Interviewer: The target is a CHASE3 domain-containing protein from Cytophagales, with this sequence: MIVAIALGAYLAMKGYDYDQQRQQEHRATQMLDKIAQEMKMNAGQVSLSLDYHTMVKDTLDFLWATKDSEPLSLRRIPLWKGIQAPQVRDAAYQEAIASHKFDHLSSLLLEQITQIYTLQAELQRLSSPTLEIVLQENLRDKSRRQETHRIIEKLVKDYFKAESNLIRMYDQAFQSIRNSRKKVK

The starting minibinder is: SKRQINLMLALNDFLYENGFSEEEQNARLEEGAKSKEALEALEEKYKDDPKFQEILKKVEAAS

Folding the sequences together gives this model.
């Protein structure tokens, strides 16, 4: 009687441990899927902003090369819409951090995801609504206009560089996720 | 593409230099930005204008 009860308790604990391990693997897969979807949405937003910032950057390079001493006009920038920082989200990433769902990822994939979200946060800090208001007011001041154009040029070029890097990093992370899903578990 | 970016830039500068209102300038560029075909149609409208060709050459040389 006592030996049979002890064996039954032992087997029940092993069954429980197996179920907990399977549930943890499932939740981790679900969390990675949420992050992958968030990165896919963010990559779309970054790609649109990169197209815009490429146009602005190339226009400013052209104007610098050909209109040297004239005050720059924003009308010479095709469809100028302001700085237009990319609209990226990090809710799935923050949830994974808070719930410690990263423990099962490969070191490479964890590093790729971390670097992506670090650079996304850096992009969001390059501009603000307050900065855009200040830049618009300074463009109305003739004595500050040329310096304000240099600030806009640098900011746009910083966005262009970071967005270009993000697109490459998204592609690499998506490849890593696809490769990890092809392996037999 | 780089060619489409150069065309957008050259068309925008041409329209600005040739006295189009901001509204007319932006309306034409918004239409041309919709597709490669729309951009080529906009280019076709001005391709024989020597001012446009001069601007386009400068844009391409600076790129």
């Amino acid at each position: 009687m006592i030996v049979a009860i002890a064996l039954g308790a032992y087997l029940a604990m092993k069954g429980y441990d197996y179920d907990q391990q399977r549930q943890q693997e499932h939740r981790a897969t679900q969390m990675l899927d949420k992050i992958a979807q968030e990165m896919k949405m963010n990559a779309g937003q970054v790609s649109l902003s990169l197209d815009y910032h490429t146009m602005v950057k190339d226009t400013l390079d052209f104007l610098w090369a050909t209109k040297d001493s004239e005050p720059l006009s924003l009308r010479r920038i095709p469809l100028w819409k302001g700085i237009q920082a990319p609209q990226v989200r990090d809710a799935a990433y923050q949830e994974a951090i808070a719930s410690h769902k990263f423990d099962h990822l490969s070191s490479l994939l964890l590093e790729q995801i971390t670097q992506i979200y670090t650079l996304q946060a850096e992009l969001q800090r390059l501009s603000s609504p307050t900065l855009e208001i200040v830049l618009q007011e300074n463009l109305r001041d003739k004595s500050r206009r040329q310096e304000t154009h240099r600030i806009i040029e640098k900011l746009v070029k910083d966005y262009f560089k970071a967005e270009s890097n993000l697109i490459r990093m998204y592609d690499q992370a998506f490849q890593s996720i696809r490769n990890s899903r092809k392996k037999v578990k | 593409s780089k060619r489409q970016i150069n065309l957008m830039l050259a068309l925008n500068d041409f329209l600005y230099e040739n006295g189009f209102s901001e509204e007319e300038q932006n309306a034409r560029l918004e239409e041309g930005a919709k597709s490669k075909e729309a951009l080529e149609a906009l280019e076709e409208k001005y391709k024989d204008d020597p001012k446009f060709q001069e601007i386009l050459k400068k844009v391409e040389a600076a790129s």

Designer: All structures and binding effects here are computed predictions, not measurements.

Interviewer: The first round is Asp13Asn. What does the aspartate touch?

Designer: It sits in the binder's first helix, forming salt bridges with the target's Lys67 and Arg76. The replacement is disfavored by the calculation. Asparagine keeps only a hydrogen bond to Arg76, and binder Glu17 also loses its bridge to Lys67. Since the side chains are similar in size, the missing charge is the likely cause. The starting design remains the parent.

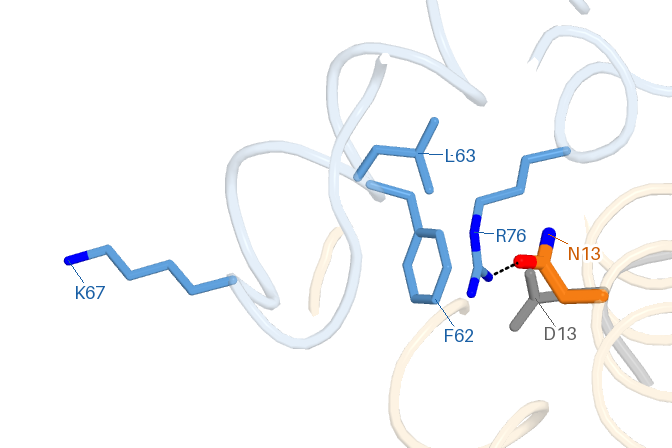
Asp13Asn near target Lys67 and Arg76, with the old side chain gray, the new one orange and target residues blue. These views use one predicted model apiece and draw its polar contacts as dashes; the text counts only contacts that most of the models share.

Interviewer: What about Glu17Gln/Ala62Gly?

Designer: Glu17, a helical turn beyond Asp13, pairs with the same target lysine and arginine, while Ala62 in the fourth helix rests on target Phe62. The pair is predicted to be harmless, with no gain, so the parent stays. Glutamine lies against target Glu70 instead, and glycine has no lasting contact. The original contacts may be dispensable, though the two effects could offset each other.

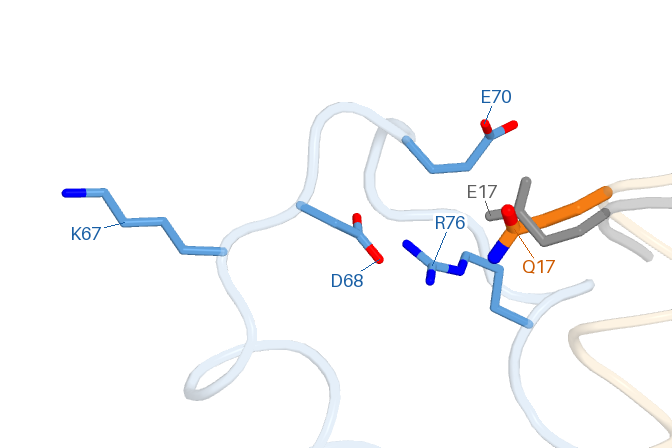
Glu17Gln with target Lys67, Asp68, Glu70 and Arg76.

Interviewer: And Glu17Asp/Lys45Gln?

Designer: Glu17 again starts out bridging target Lys67 and Arg76; Lys45, in the third helix, has no steady hold on the target. This design outperforms the parent in silico and takes its place. Asp17 keeps just the Arg76 bridge, and Gln45 also stays clear. The contacts don't explain the gain, and neither replacement can be credited alone.

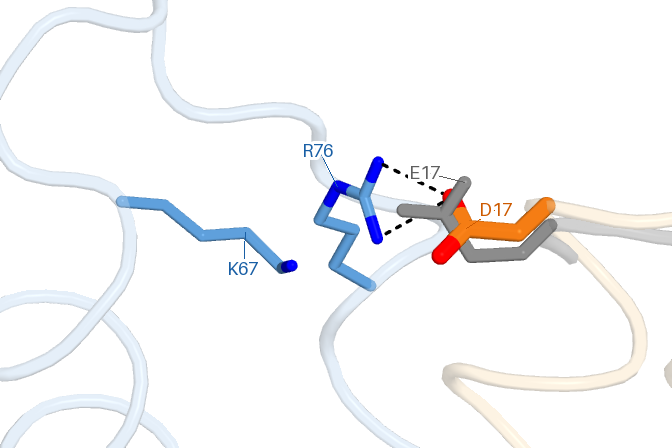
Glu17Asp with target Lys67 and Arg76.

Interviewer: What happens with Ile5Val/Ile55Glu?

Designer: Ile5, early in the first helix, leans on target Met55, and Ile55 in the fourth grazes target Phe62. The variant scores below the parent and is dropped. Valine loses the methionine contact. Glu55 bridges to target Lys67, but binder Asp13 loses that partner, and binder Leu9 leaves target Thr59. The new bridge may merely displace an old one while nonpolar packing suffers.

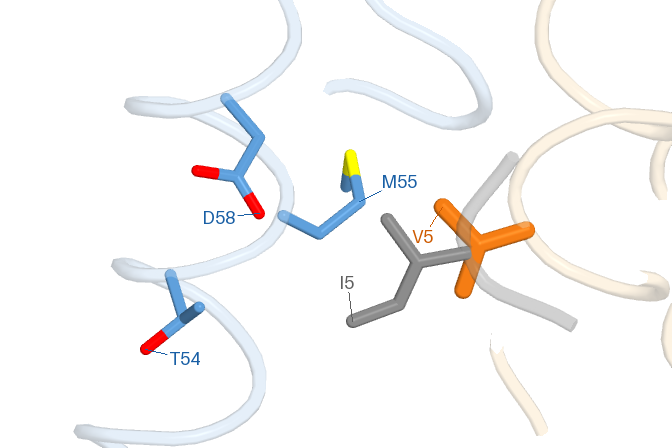
Ile5Val with target Thr54, Met55 and Asp58.

Interviewer: How does Leu9Ile fare?

Designer: In the current parent, Leu9 lies midway along the first helix, against target Thr59. The replacement is predicted to be helpful and is carried forward. Isoleucine reaches the target's Asp58, Thr59 and Phe62, while binder Ile5 gains target Thr54 and binder Lys58 gains Phe62. Branching closer to the backbone seems to fit this stretch of target helix more snugly.

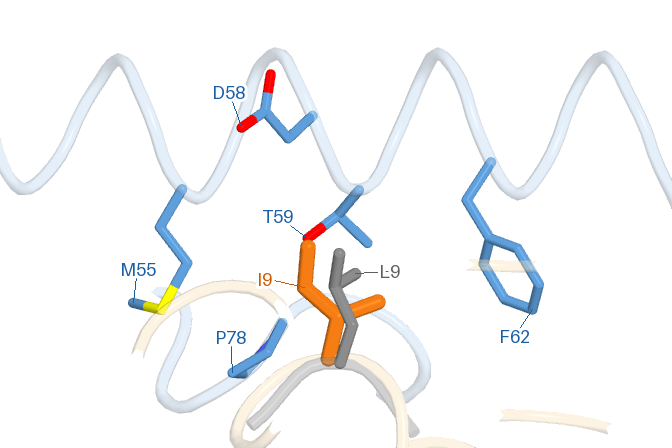
Leu9Ile with target Met55, Asp58, Thr59, Phe62 and Pro78.

Interviewer: What about Phe20Val?

Designer: Phe20, in the loop after the first helix, hydrogen-bonds through its backbone to target Arg75. The calculation finds little difference, and the parent is retained. Valine makes the same bond, which plausibly explains why the ring isn't missed.

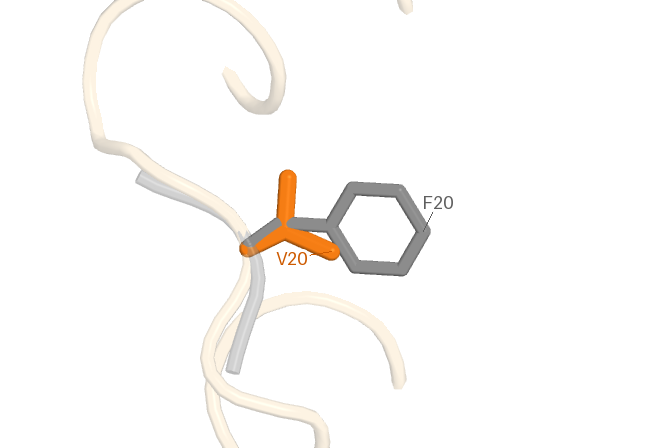
Phe20Val, with no target residue near enough to be drawn.

Interviewer: Next is Ile9Leu/Asn12Ala. What do those residues do?

Designer: Ile9 covers target Asp58, Thr59 and Phe62. Asn12, a turn along, hydrogen-bonds to the backbone of target Arg75 and Arg76 and touches Pro78. The variant is predicted to bind far worse and is discarded. Leucine trades Phe62 for Pro78, alanine keeps only the proline contact, and binder Met8 shifts from target Met55 to Pro78 and Leu79. Leucine was already the less favored choice here, and losing the amide's hydrogen bonds probably adds to the cost.

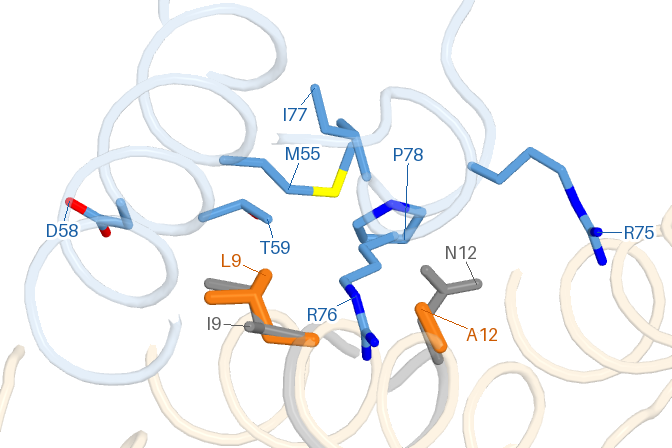
Ile9Leu/Asn12Ala with target Asp58, Thr59, Arg75, Arg76 and Pro78.

Interviewer: And Met8Phe on its own?

Designer: Met8, in the first helix, nestles against target Met55. The replacement is strongly disfavored by the calculation, so methionine stays. Phenylalanine sits on target Leu79 instead, and the contacts that binder Ile5 and Lys58 gained alongside Ile9 disappear. A rigid ring may not fit where a flexible chain does, shifting the binder.

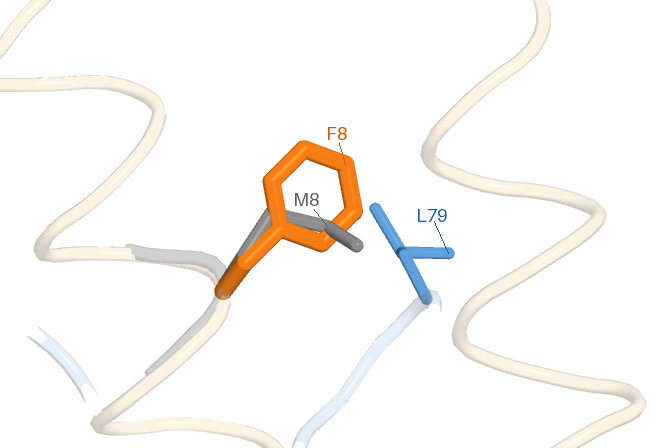
Met8Phe near target Leu79, with the old binder laid onto the new pose.

Interviewer: What comes of Ile9Asn/Asn12Glu?

Designer: These are again the binder's contact with target Asp58, Thr59 and Phe62, and its hydrogen bonds to the target loop at Arg75 and Arg76. The design scores far below the parent and is set aside. No reliable bound arrangement emerges, so there are no new contacts to read. Asparagine presumably suits the packing site poorly, and glutamate cannot donate hydrogen bonds as the amide can, but their shares are unknown.

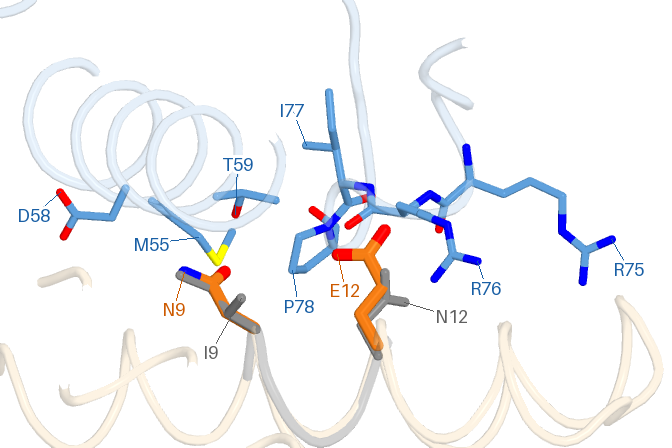
Ile9Asn/Asn12Glu laid onto the parent's pose, with target Asp58, Thr59, Arg75, Arg76 and Pro78.

Interviewer: How about Met8Tyr/Ala33Trp?

Designer: Met8 meets target Met55, and Ala33 in the second helix just brushes target Leu79. The variant underperforms badly in silico, leaving the parent in place. The prediction cannot position it with confidence. Crowding is plausible, and would match phenylalanine's result at position 8, though the tryptophan may also contribute.

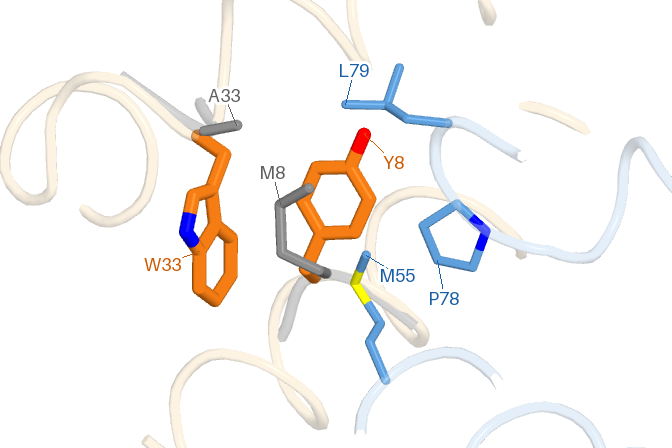
Met8Tyr/Ala33Trp laid onto the parent's pose, with target Met55, Pro78 and Leu79.

Interviewer: What does Lys2Asp/Ile9Leu do?

Designer: Lys2, at the start of the first helix, forms a salt bridge with target Asp58, which Ile9 also touches along with Thr59 and Phe62. The pair is predicted to be very harmful and is not kept. Asp2 finds no steady partner, Leu9 only skims the surface, and binder Lys58 loses target Phe62 and Thr66. Putting an acid near Asp58 likely compounds leucine's poorer fit.

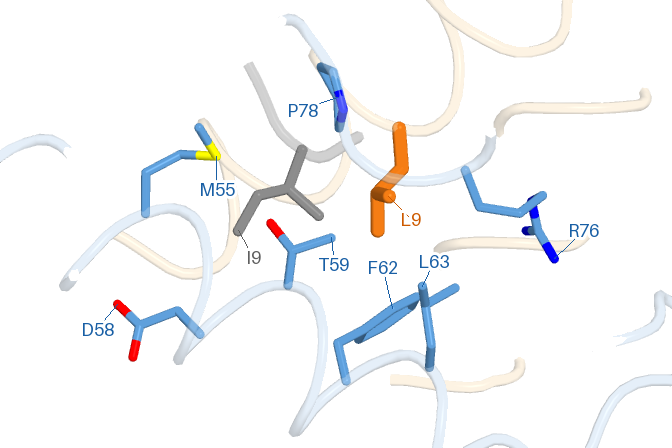
Ile9Leu with target Asp58, Thr59, Phe62, Leu63 and Pro78.

Interviewer: And Asp13Glu?

Designer: In this parent, Asp13 rests on target Phe62 besides bridging Lys67 and Arg76. The variant scores about level with the parent, which stays. Glutamate keeps Phe62 and Arg76 but loses Lys67 and approaches the like-charged target Asp68; binder Asp17 also loses its Arg76 bridge. Together with the asparagine result, this suggests that negative charge here matters more than the exact pairing.

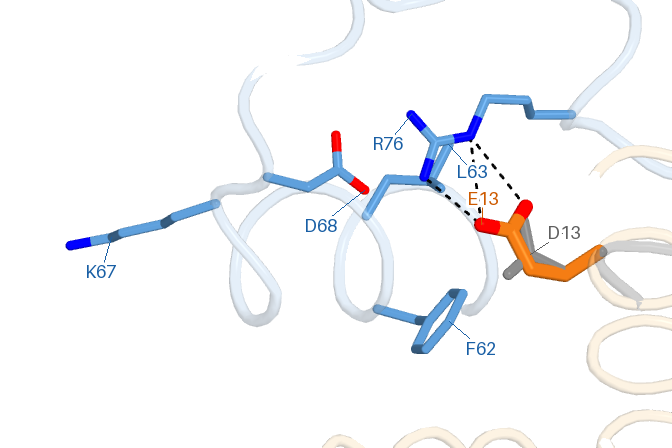
Asp13Glu with target Phe62, Lys67, Asp68 and Arg76.

Interviewer: What about Lys2Thr/Leu29Tyr?

Designer: Lys2 pairs with target Asp58, and Leu29 in the second helix lies against target Leu79. This design is predicted to bind much worse and goes no further. Its placement on the target is too uncertain to interpret. The missing positive charge, a bulky ring at a leucine-to-leucine contact, or both could be responsible.

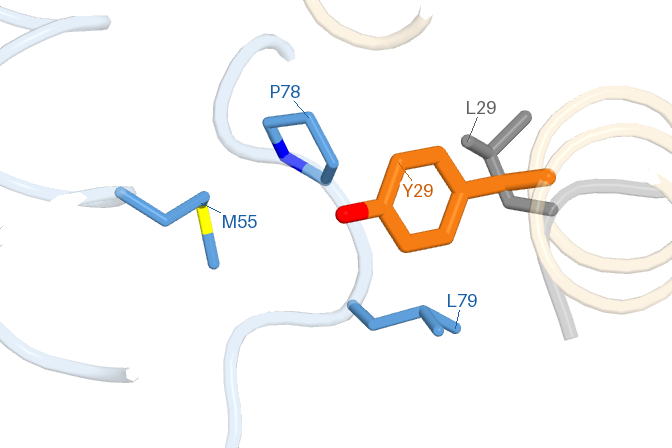
Leu29Tyr laid onto the parent's pose, with target Met55, Pro78 and Leu79.

Interviewer: How does Tyr16Met turn out?

Designer: Tyr16, late in the first helix, lies along target Arg75 and Arg76. The replacement is roughly neutral in silico and is not adopted. Methionine touches both arginines too, although binder Asn26 loses target Leu79. A long nonpolar side chain apparently covers them about as well as a ring does.

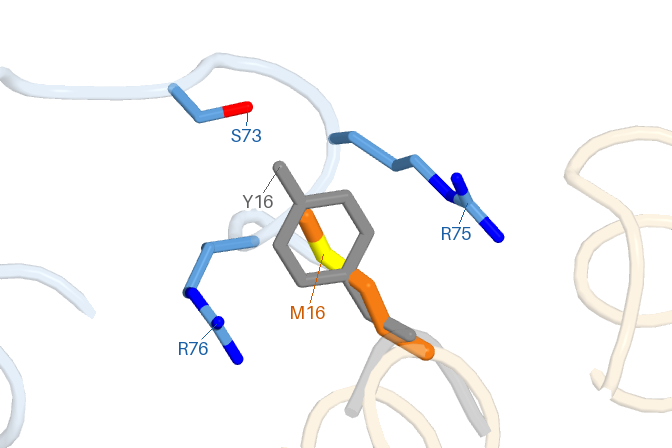
Tyr16Met with target Ser73, Arg75 and Arg76.

Interviewer: And Lys2Asn/Asp13Val?

Designer: Lys2 bridges to target Asp58, while Asp13 bridges to Lys67 and Arg76 and touches Phe62. The variant underperforms the parent in silico and is dropped. Asn2 hardly reaches Asp58, Val13 keeps only Phe62, and binder Ile9 loses that ring. Removing the charge pairs is the likely cost, though it can't be divided between the positions.

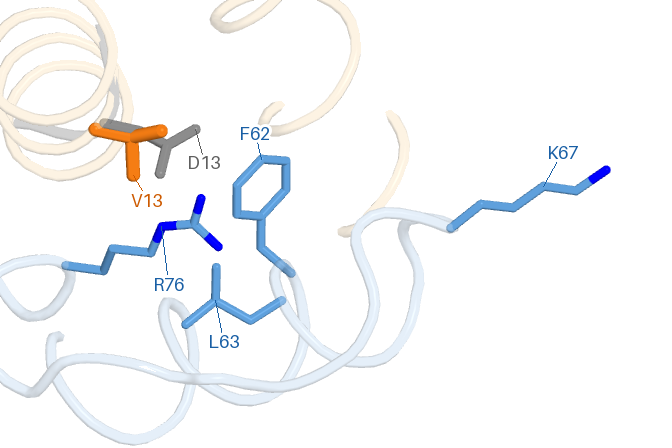
Asp13Val with target Phe62, Leu63, Lys67 and Arg76.

Interviewer: Which design is best overall?

Designer: The one carrying Leu9Ile/Glu17Asp/Lys45Gln. It scores far above the starting design, with a confidently predicted interface. Its sequence is: SKRQINLMIALNDFLYDNGFSEEEQNARLEEGAKSKEALEALEEQYKDDPKFQEILKKVEAAS

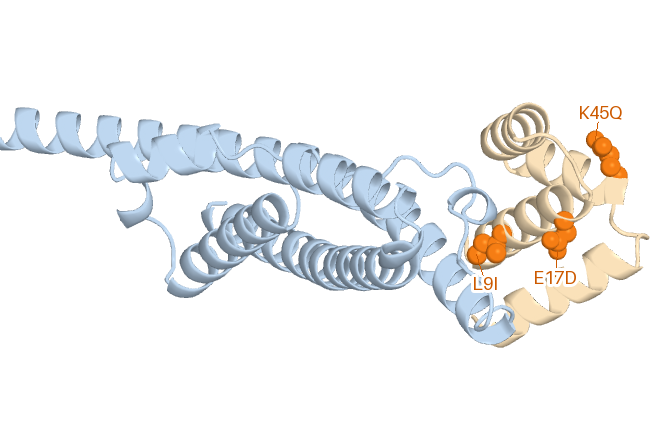
The final complex, with the target pale blue, the binder pale orange and side chains that differ from the start as orange spheres.

Interviewer: So what does this target want from a binder?

Designer: The predictions favor a first helix that combines close packing with complementary charges. The clearest preferences are isoleucine at position 9 against target Thr59 and Phe62, flexible methionine at 8 against target Met55, and either acidic residue at 13 facing target Arg76.

They also favor keeping binder Lys2 opposite target Asp58, Ile5 on target Met55, Asn12 bonded to the target's loop backbone, and Leu29 on target Leu79, although those were changed only in pairs. Binder positions 16 and 20 look more forgiving, accepting methionine and valine respectively. Asp17 and Gln45 are favored together, for reasons the contacts leave open.

The things to avoid, by these calculations, are aromatic rings at position 8, an uncharged residue at 13 and leucine in place of Ile9. With less certainty, avoid a polar residue at 9, losing the amide at 12 or the positive charge at 2, and adding bulk beside target Leu79.